# Antibody Fv variants against a Streptomyces CdiI immunity protein domain

The target was a CdiI immunity protein domain-containing protein from Streptomyces.

Target sequence: MARIEHFRNFFRVHLDLERGYENTGELRPTLLSFSDSYVKLIREGFEQIMADDAFGPDEYERLTDIEFPDRETLHTYLRDMYDYLFNGAPEQPMPPGY

Starting Fv, with heavy (HC) and light (LC) chains each numbered sequentially: VH: QVQLVQSGAEVKKPGASVKVSCKASGYTFKIQFINWVRQAPGQGLEWMGWIWPSAGLSDYAQKVQGRVTMTADTSTSTAYMDLRSLRSDDTAVYYCAREDLGLFITGMHVWGQGTTVTVSS VL: DIVMTQTPLSLSVTPGQPASISCKSSQSLLWNGDYTDLYWYLQKPGQPPQLLIYEVSNRFSGVPDRFSGSGSGTDFTLKISRVEAEDVGIYYCMQDISDPQTFGQGTKVEIK

Predicted structure:
């Protein structure tokens, strides 16, 4: 189902090491410029991986080239990113090493 | 542990309708796609469509478009497949199957036990 | 619609011997240059299908390592290094690059 690949592609295009953090503050407006159904897909995808006990640093690094020291640190970051994208938090969170 | 439990077997005449239920237990019915797949006696698997319960969106195989409606009731964690204007070639076992939105693990990884629908004159 | 063609349709195997199943798609299953949406399912006698392999080569949780998937583009293979009695059933390949999702015809694996 191509819709699932769109969720993965969000991480590869917008949250990868080389591009995701060069222009902080633009990610939320960029995401919200897409269709309501695409935004809902990204929102629900975040909710699912934040609730997924099996999703950890190795999985995230394969998509983004960003290394997290442990699962707890990654999931705190994902929660902060969710709040930035969808709950009005004012600043985009930064991954380790930024 | 996630389980999908389907409603019981149905015997129908041509022209009637059938509504099969698929109840999820052991998880939150929030971020999943429920697929419907049928299997005629002695035949292979045929995908019929999916529903995205939290969005109320669905897509159907062209072969059944216009005769099928897939719905979900999130308060009861139950998905439904309603197939109308039944024909004898709709005789099959009907499965619901859950697909989670995931970064690395995809596919229909939880299946209901199947519901036999027999259409005979 | 993408047509999925499996060979052979039936396979009789002596226990402990290898088995190999071919699946060919009528179109490439490579999505956006990155993901290949090819899946393998097993349906044991009297049971619903179960996921074995997702995205060509990834074993689903609990699937023994005697199962392996490979291939690219339009040509894919499922291998069982040593067939056991519990491996009996019908194996289906499936594509999920576009709707309608489509299955191969199935390959019935039996023990000699």

All structures and binding outcomes described here were computed, and none was measured.

## Candidate 1: HC Trp52 to Arg

With HC Trp52 to Arg, the predicted interface was worse than that of the starting design, which remained the incumbent. The CDR-H2 tryptophan had rested against target Lys40, Leu41 and Glu44 and hydrogen-bonded to Glu44. The variant could not be placed reliably, but arginine plausibly lacked the broad face needed to cover this helix.

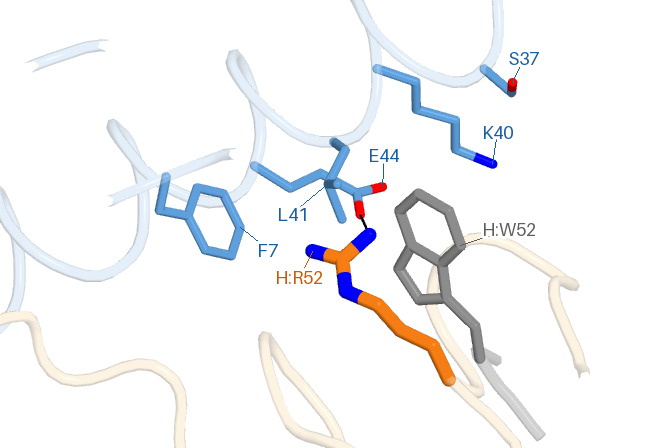
HC Trp52 to Arg beside target Lys40, Leu41 and Glu44, with the old side chain gray, the new one orange and target residues blue. Each close-up shows one of several predicted models, with close polar atoms joined by dashes; the description keeps to bonds found in a majority of the models.

## Candidate 2: HC Leu101 to Tyr, HC Ile105 to Thr, LC Asn32 to Val

Introducing HC Leu101 to Tyr, HC Ile105 to Thr and LC Asn32 to Val brought a decline in predicted binding. HC Leu101 in CDR-H3 had nestled among target Ile4, Phe7, Leu41 and Gly45. HC Ile105 had grazed target Arg8, and LC Asn32 had hydrogen-bonded to target Asn9. No dependable structure emerged. Tyrosine may have crowded the nonpolar site, although its effect was not isolated.

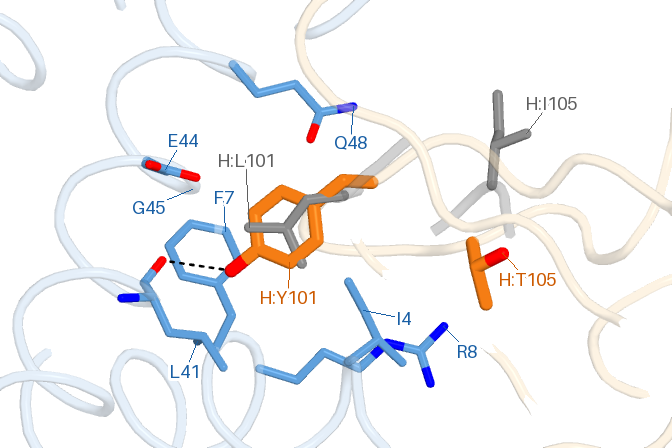
HC Leu101 to Tyr and HC Ile105 to Thr near target Ile4, Phe7, Arg8 and Leu41.

## Candidate 3: HC Gly102 to Ser

For HC Gly102 to Ser, the direction of predicted binding was upward, and this candidate became the incumbent. The CDR-H3 glycine had only brushed target Ile4, Arg8 and Gln48, and serine added just a marginal contact with Phe7. LC Asp96 stopped packing against target Met1. These contacts did not explain the gain, though serine may have restrained the loop.

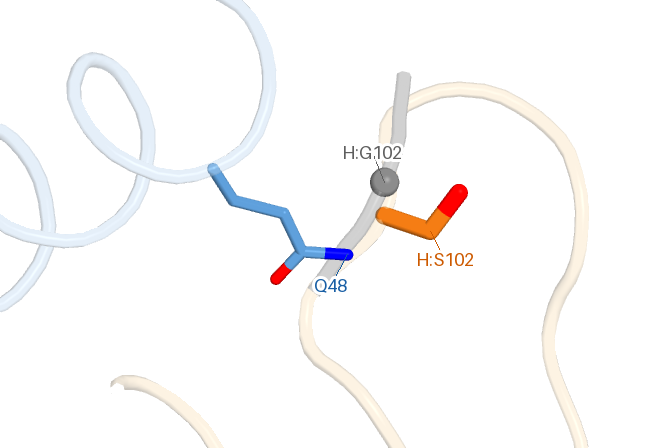
HC Gly102 to Ser beside target Gln48.

## Candidate 4: HC Ile31 to Val, LC Asp37 to Tyr, LC Gln101 to Tyr

The variant carrying HC Ile31 to Val, LC Asp37 to Tyr and LC Gln101 to Tyr was expected to bind more tightly than the incumbent, and all three replacements were carried forward. LC Asp37 in CDR-L1 had held a negative charge near target Glu5. Tyrosine instead lay against target Ala2, Ile4 and Glu5 and hydrogen-bonded to Glu5 and Arg8. LC Tyr101 gained a hydrogen bond to target Arg3, whereas HC Val31 lost the contact with target Gln48. Trading repulsion for packing probably helped, but the gain belonged to the set.

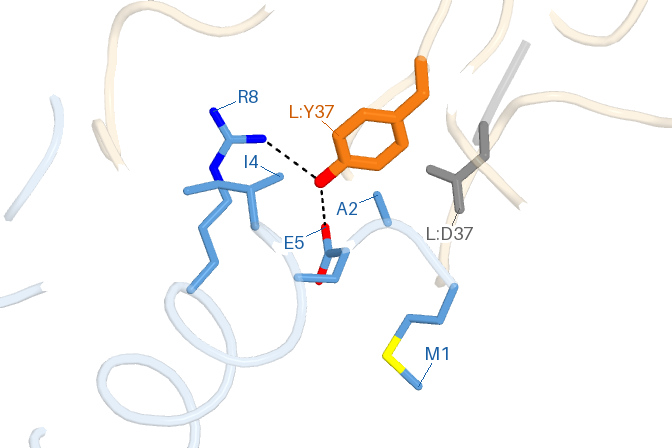
LC Asp37 to Tyr among target Ala2, Ile4, Glu5 and Arg8.

## Candidate 5: HC Trp52 to Leu, HC Ser102 to Gly, LC Trp31 to Tyr

As for HC Trp52 to Leu, HC Ser102 to Gly and LC Trp31 to Tyr, modelled binding suffered. Leucine scarcely reached target Leu41 and Glu44, where tryptophan had also covered Ser37 and Lys40. LC Tyr31 preserved the contacts with target Met1 and Glu5. New hydrogen bonds, including one from the HC Gly102 backbone to target Gln48, apparently did not offset losing the CDR-H2 ring and the previously favorable serine.

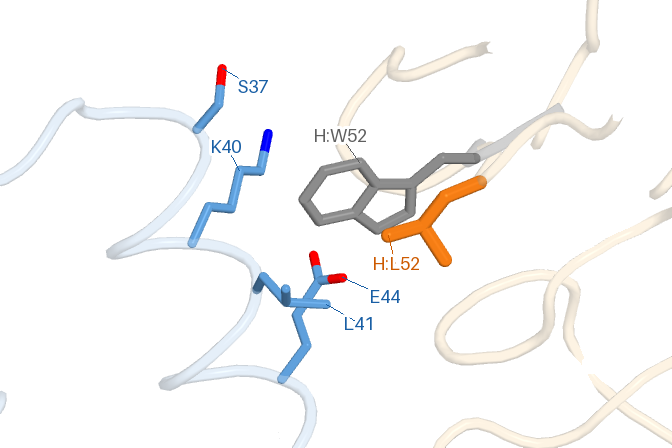
HC Trp52 to Leu facing target Ser37, Lys40, Leu41 and Glu44.

## Candidate 6: LC Tyr35 to Lys

Given LC Tyr35 to Lys, predicted binding dropped sharply. The CDR-L1 tyrosine had leaned on target Arg8, Arg62 and Leu63. The variant's position was uncertain, but lysine removed an aromatic surface and presumably brought positive charge close to two arginines.

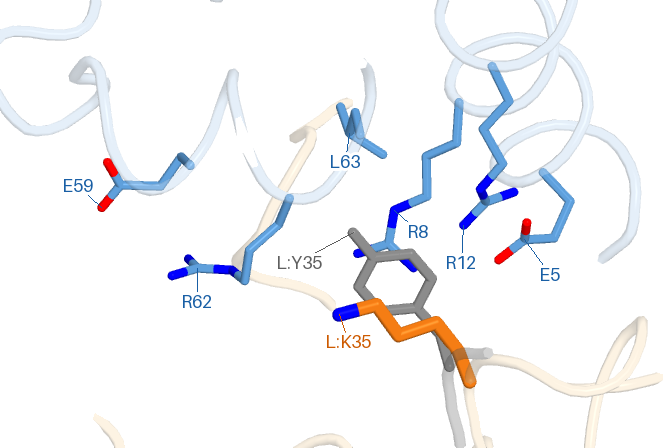
LC Tyr35 to Lys near target Arg8, Arg62 and Leu63.

## Candidate 7: HC Phe33 to Met, LC Tyr37 to Phe

With HC Phe33 to Met and LC Tyr37 to Phe, the computed interface was far worse than the incumbent's. HC Phe33 in CDR-H1 had contacted target Arg3 and Leu41, and LC Tyr37 had hydrogen-bonded to target Glu5 and Arg8. Phenylalanine lacked the hydroxyl for such bonds, but without a trustworthy structure or separate tests, either replacement could have been responsible.

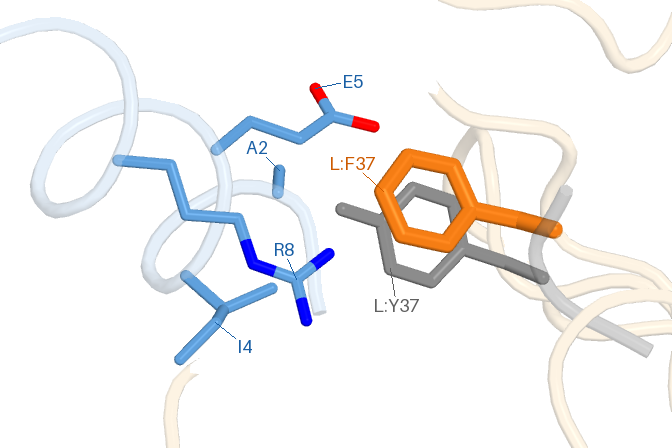
LC Tyr37 to Phe beside target Ala2, Ile4, Glu5 and Arg8.

## Candidate 8: HC Leu101 to Thr, LC Asp34 to Trp

Introducing HC Leu101 to Thr and LC Asp34 to Trp produced a large decline in predicted binding. Threonine exchanged packing against target Ile4, Leu41 and Gly45 for a hydrogen bond to Gln48. In CDR-L1, tryptophan contacted target Asn9 and Arg12 but forfeited the aspartate's salt bridges to Arg12 and Arg62. Losses of nonpolar burial and charge pairing may both have contributed.

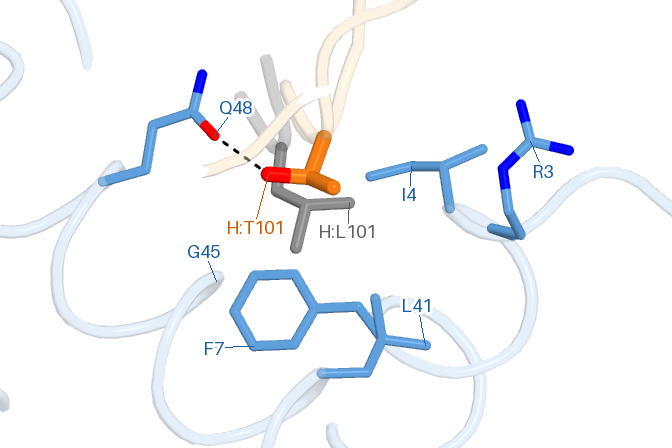
HC Leu101 to Thr among target Ile4, Leu41, Gly45 and Gln48.

## Candidate 9: HC Leu103 to Tyr, HC Phe104 to Glu

For HC Leu103 to Tyr with HC Phe104 to Glu, the direction of modelled binding was steeply downward. In CDR-H3, leucine had sat among target Phe7, Arg8, Phe11, Ile49, Phe55 and Leu63, and phenylalanine against Ala54 and Glu59. The new contacts could not be established. Tyrosine may have overfilled a largely hydrophobic pocket, and glutamate may have been repelled by target Glu59.

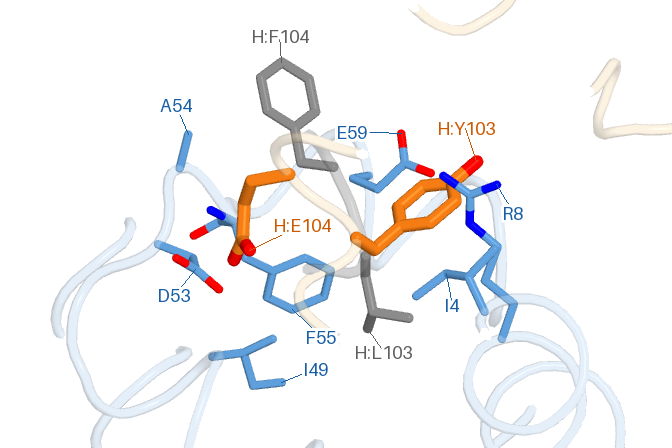
HC Leu103 to Tyr and HC Phe104 to Glu, overlaid on the incumbent's pose near target Ile49, Ala54, Phe55 and Glu59.

## Candidate 10: HC Trp52 to Arg

The HC Trp52 to Arg variant, this time built on candidate 4, was expected to bind far less tightly than the incumbent. Tryptophan had spanned target Ser37, Lys40, Leu41 and Glu44, and arginine again left the binding geometry unresolved. Any pairing with target Glu44 seemed a poor substitute for the ring.

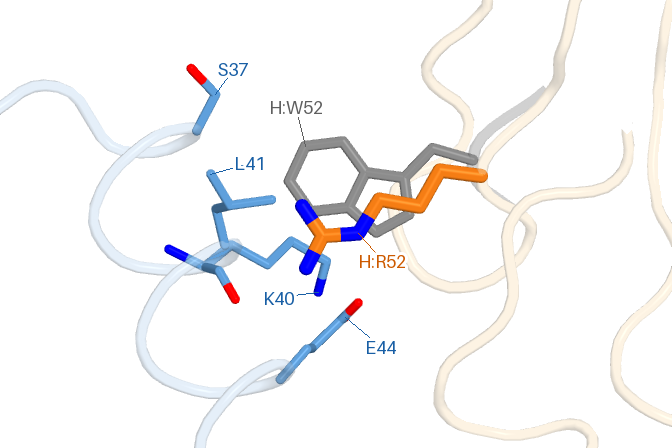
HC Trp52 to Arg, overlaid on the incumbent's pose beside target Ser37, Lys40, Leu41 and Glu44.

## Candidate 11: HC Asn35 to Val, LC Trp31 to Val

As for HC Asn35 to Val and LC Trp31 to Val, predicted binding was essentially unaffected, and the incumbent was retained. HC Val35 gave up a faint contact with target Arg3. LC Val31 lost target Met1 but still met Glu5, which gained a hydrogen bond from LC Asn32. The large ring at this CDR-L1 position appeared dispensable.

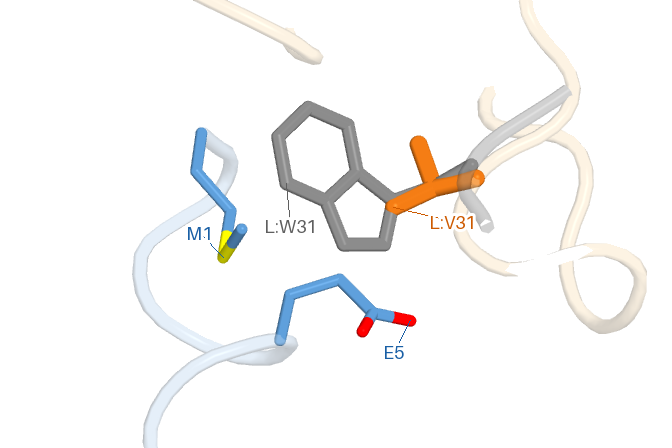
LC Trp31 to Val beside target Met1 and Glu5.

## Candidate 12: LC Tyr35 to Asn

Given LC Tyr35 to Asn, computed binding dropped. Packing against target Arg8, Arg62 and Leu63 gave way to glancing contacts with Glu5, Arg8 and Arg12, and neighboring LC Asp34 lost its salt bridge to target Arg62. That both neutral asparagine and charged lysine fell short suggested that the tyrosine's own packing mattered.

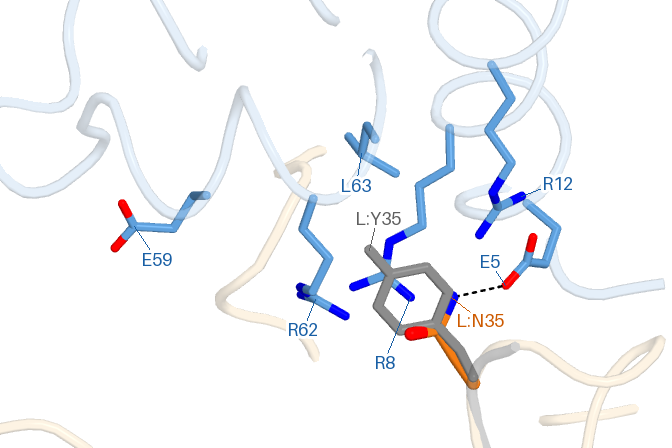
LC Tyr35 to Asn near target Glu5, Arg8, Arg12, Arg62 and Leu63.

## Candidate 13: HC Phe104 to Thr, LC Tyr101 to Leu

With HC Phe104 to Thr and LC Tyr101 to Leu, the predicted interface was far better than the incumbent's, and both replacements were kept. Threonine retained contact with target Ala54, exchanged Glu59 for Phe55 and hydrogen-bonded to Asp52. Its hydroxyl and methyl groups seemed suited to this partly polar loop. In CDR-L3, leucine surrendered a hydrogen bond to target Arg3, which instead formed a salt bridge with LC Asp99 and a hydrogen bond with HC Asn35. Either site, or both, could have supplied the gain.

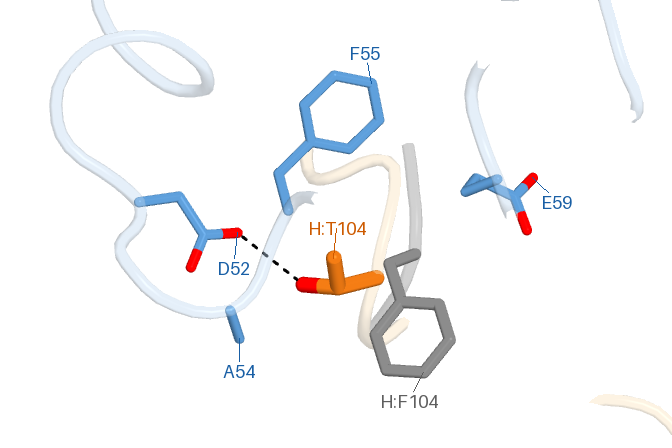
HC Phe104 to Thr beside target Asp52, Ala54, Phe55 and Glu59.

## Candidate 14: HC Trp52 to Met, HC Thr104 to Leu

Introducing HC Trp52 to Met and HC Thr104 to Leu led to a decline in modelled binding. Methionine kept target Leu41 but lost Ser37 and Lys40. Leucine lay against target Ala54 and Glu59, as phenylalanine had, without the hydrogen bond to Asp52. The salt bridge between LC Asp99 and target Arg3 also disappeared, leaving several possible causes.

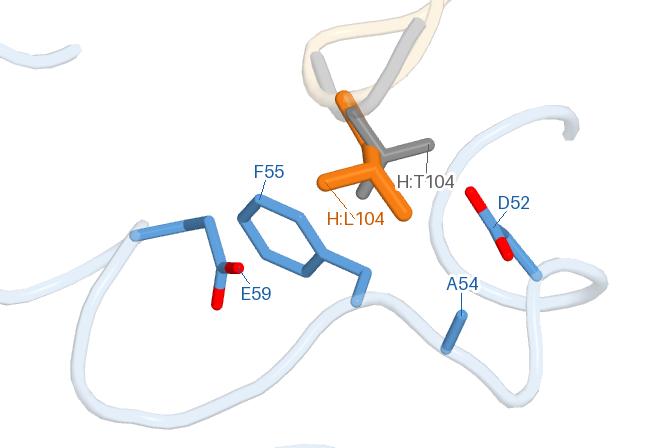
HC Thr104 to Leu near target Asp52, Ala54, Phe55 and Glu59.

## Candidate 15: HC Trp52 to Leu, HC Ser54 to Gly, LC Ile97 to Leu

For HC Trp52 to Leu, HC Ser54 to Gly and LC Ile97 to Leu, predicted binding moved sharply downward. HC Leu52 reached only target Leu41, and HC Gly54 lacked the serine's hydrogen bond to target Glu44. In CDR-L3, LC Leu97 kept a backbone hydrogen bond to target Ala2 but lost the one to Met1. The two smaller CDR-H2 residues probably loosened the hold on one helix, though neither was tested alone.

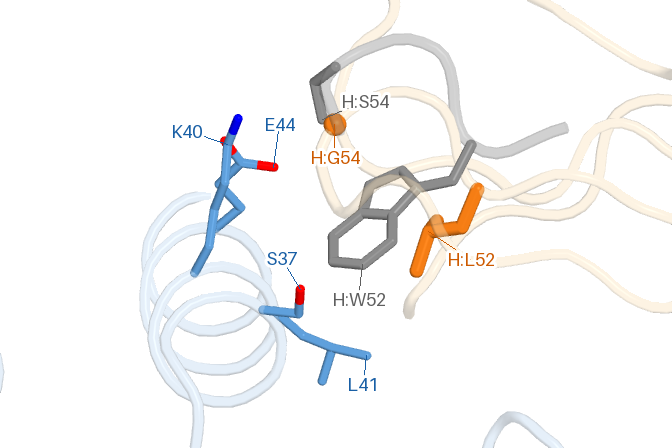
HC Trp52 to Leu and HC Ser54 to Gly facing target Ser37, Lys40, Leu41 and Glu44.

## Candidate 16: HC Leu103 to Ser

Given HC Leu103 to Ser, predicted binding fell steeply. Leucine had been surrounded by target Ile4, Phe7, Phe11, Ile49 and Phe55. The variant yielded no reliable complex, but a small polar side chain would probably have left this hydrophobic pocket unfilled.

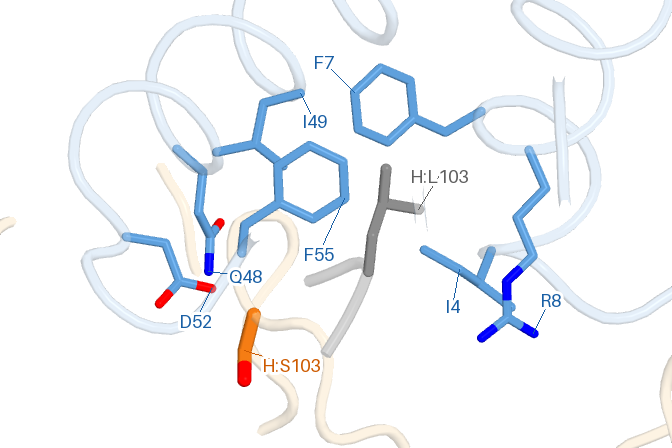
HC Leu103 to Ser, overlaid on the incumbent's pose among target Ile4, Phe7, Ile49 and Phe55.

## The resulting design and the target's preferences

Candidate 13 ranked best overall, with predicted binding far better than that of the start. It carried HC Ile31 to Val, HC Gly102 to Ser, HC Phe104 to Thr, LC Asp37 to Tyr and LC Gln101 to Leu, the last by way of tyrosine.

Final sequence: VH: QVQLVQSGAEVKKPGASVKVSCKASGYTFKVQFINWVRQAPGQGLEWMGWIWPSAGLSDYAQKVQGRVTMTADTSTSTAYMDLRSLRSDDTAVYYCAREDLSLTITGMHVWGQGTTVTVSS VL: DIVMTQTPLSLSVTPGQPASISCKSSQSLLWNGDYTYLYWYLQKPGQPPQLLIYEVSNRFSGVPDRFSGSGSGTDFTLKISRVEAEDVGIYYCMQDISDPLTFGQGTKVEIK

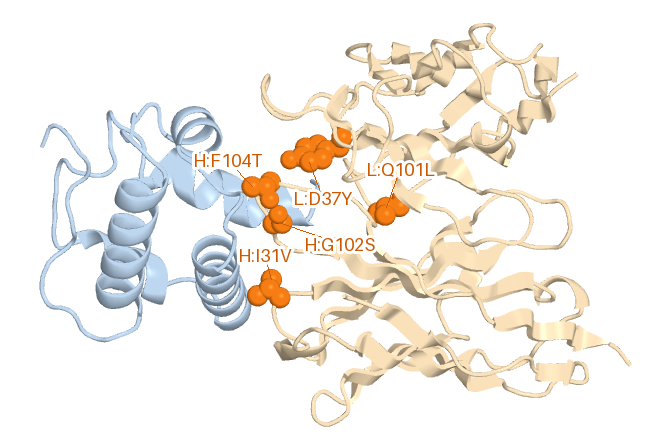
The whole final complex, with the target pale blue, the binder pale orange and side chains that differ from the start as orange spheres.

On the heavy chain, the predictions favored leucines at HC 101 and HC 103 for the hydrophobic surface around target Ile4 and Phe7, and tryptophan at HC 52 across target Ser37, Lys40 and Leu41. Serine was preferred to glycine at HC 102. Small hydroxyl-bearing residues at HC 54 and HC 104 appeared to suit target Glu44 and Asp52, respectively, although these positions, like HC 101, were varied only in combination.

On the light chain, they favored tyrosine at LC 35 against target Arg8, Arg62 and Leu63. Combined replacements also pointed to tyrosine at LC 37 for target Glu5 and Arg8, aspartate at LC 34 for target Arg12 and Arg62, and leucine at LC 101, with LC Asp99 pairing with target Arg3. LC 31 tolerated a smaller side chain.

The predictions disfavored designs that removed the rings at HC 52 or LC 35, exchanged the CDR-H3 leucines for polar or bulkier residues, gave up the hydrogen-bonding hydroxyls, or set like charges beside the target's glutamates and arginines.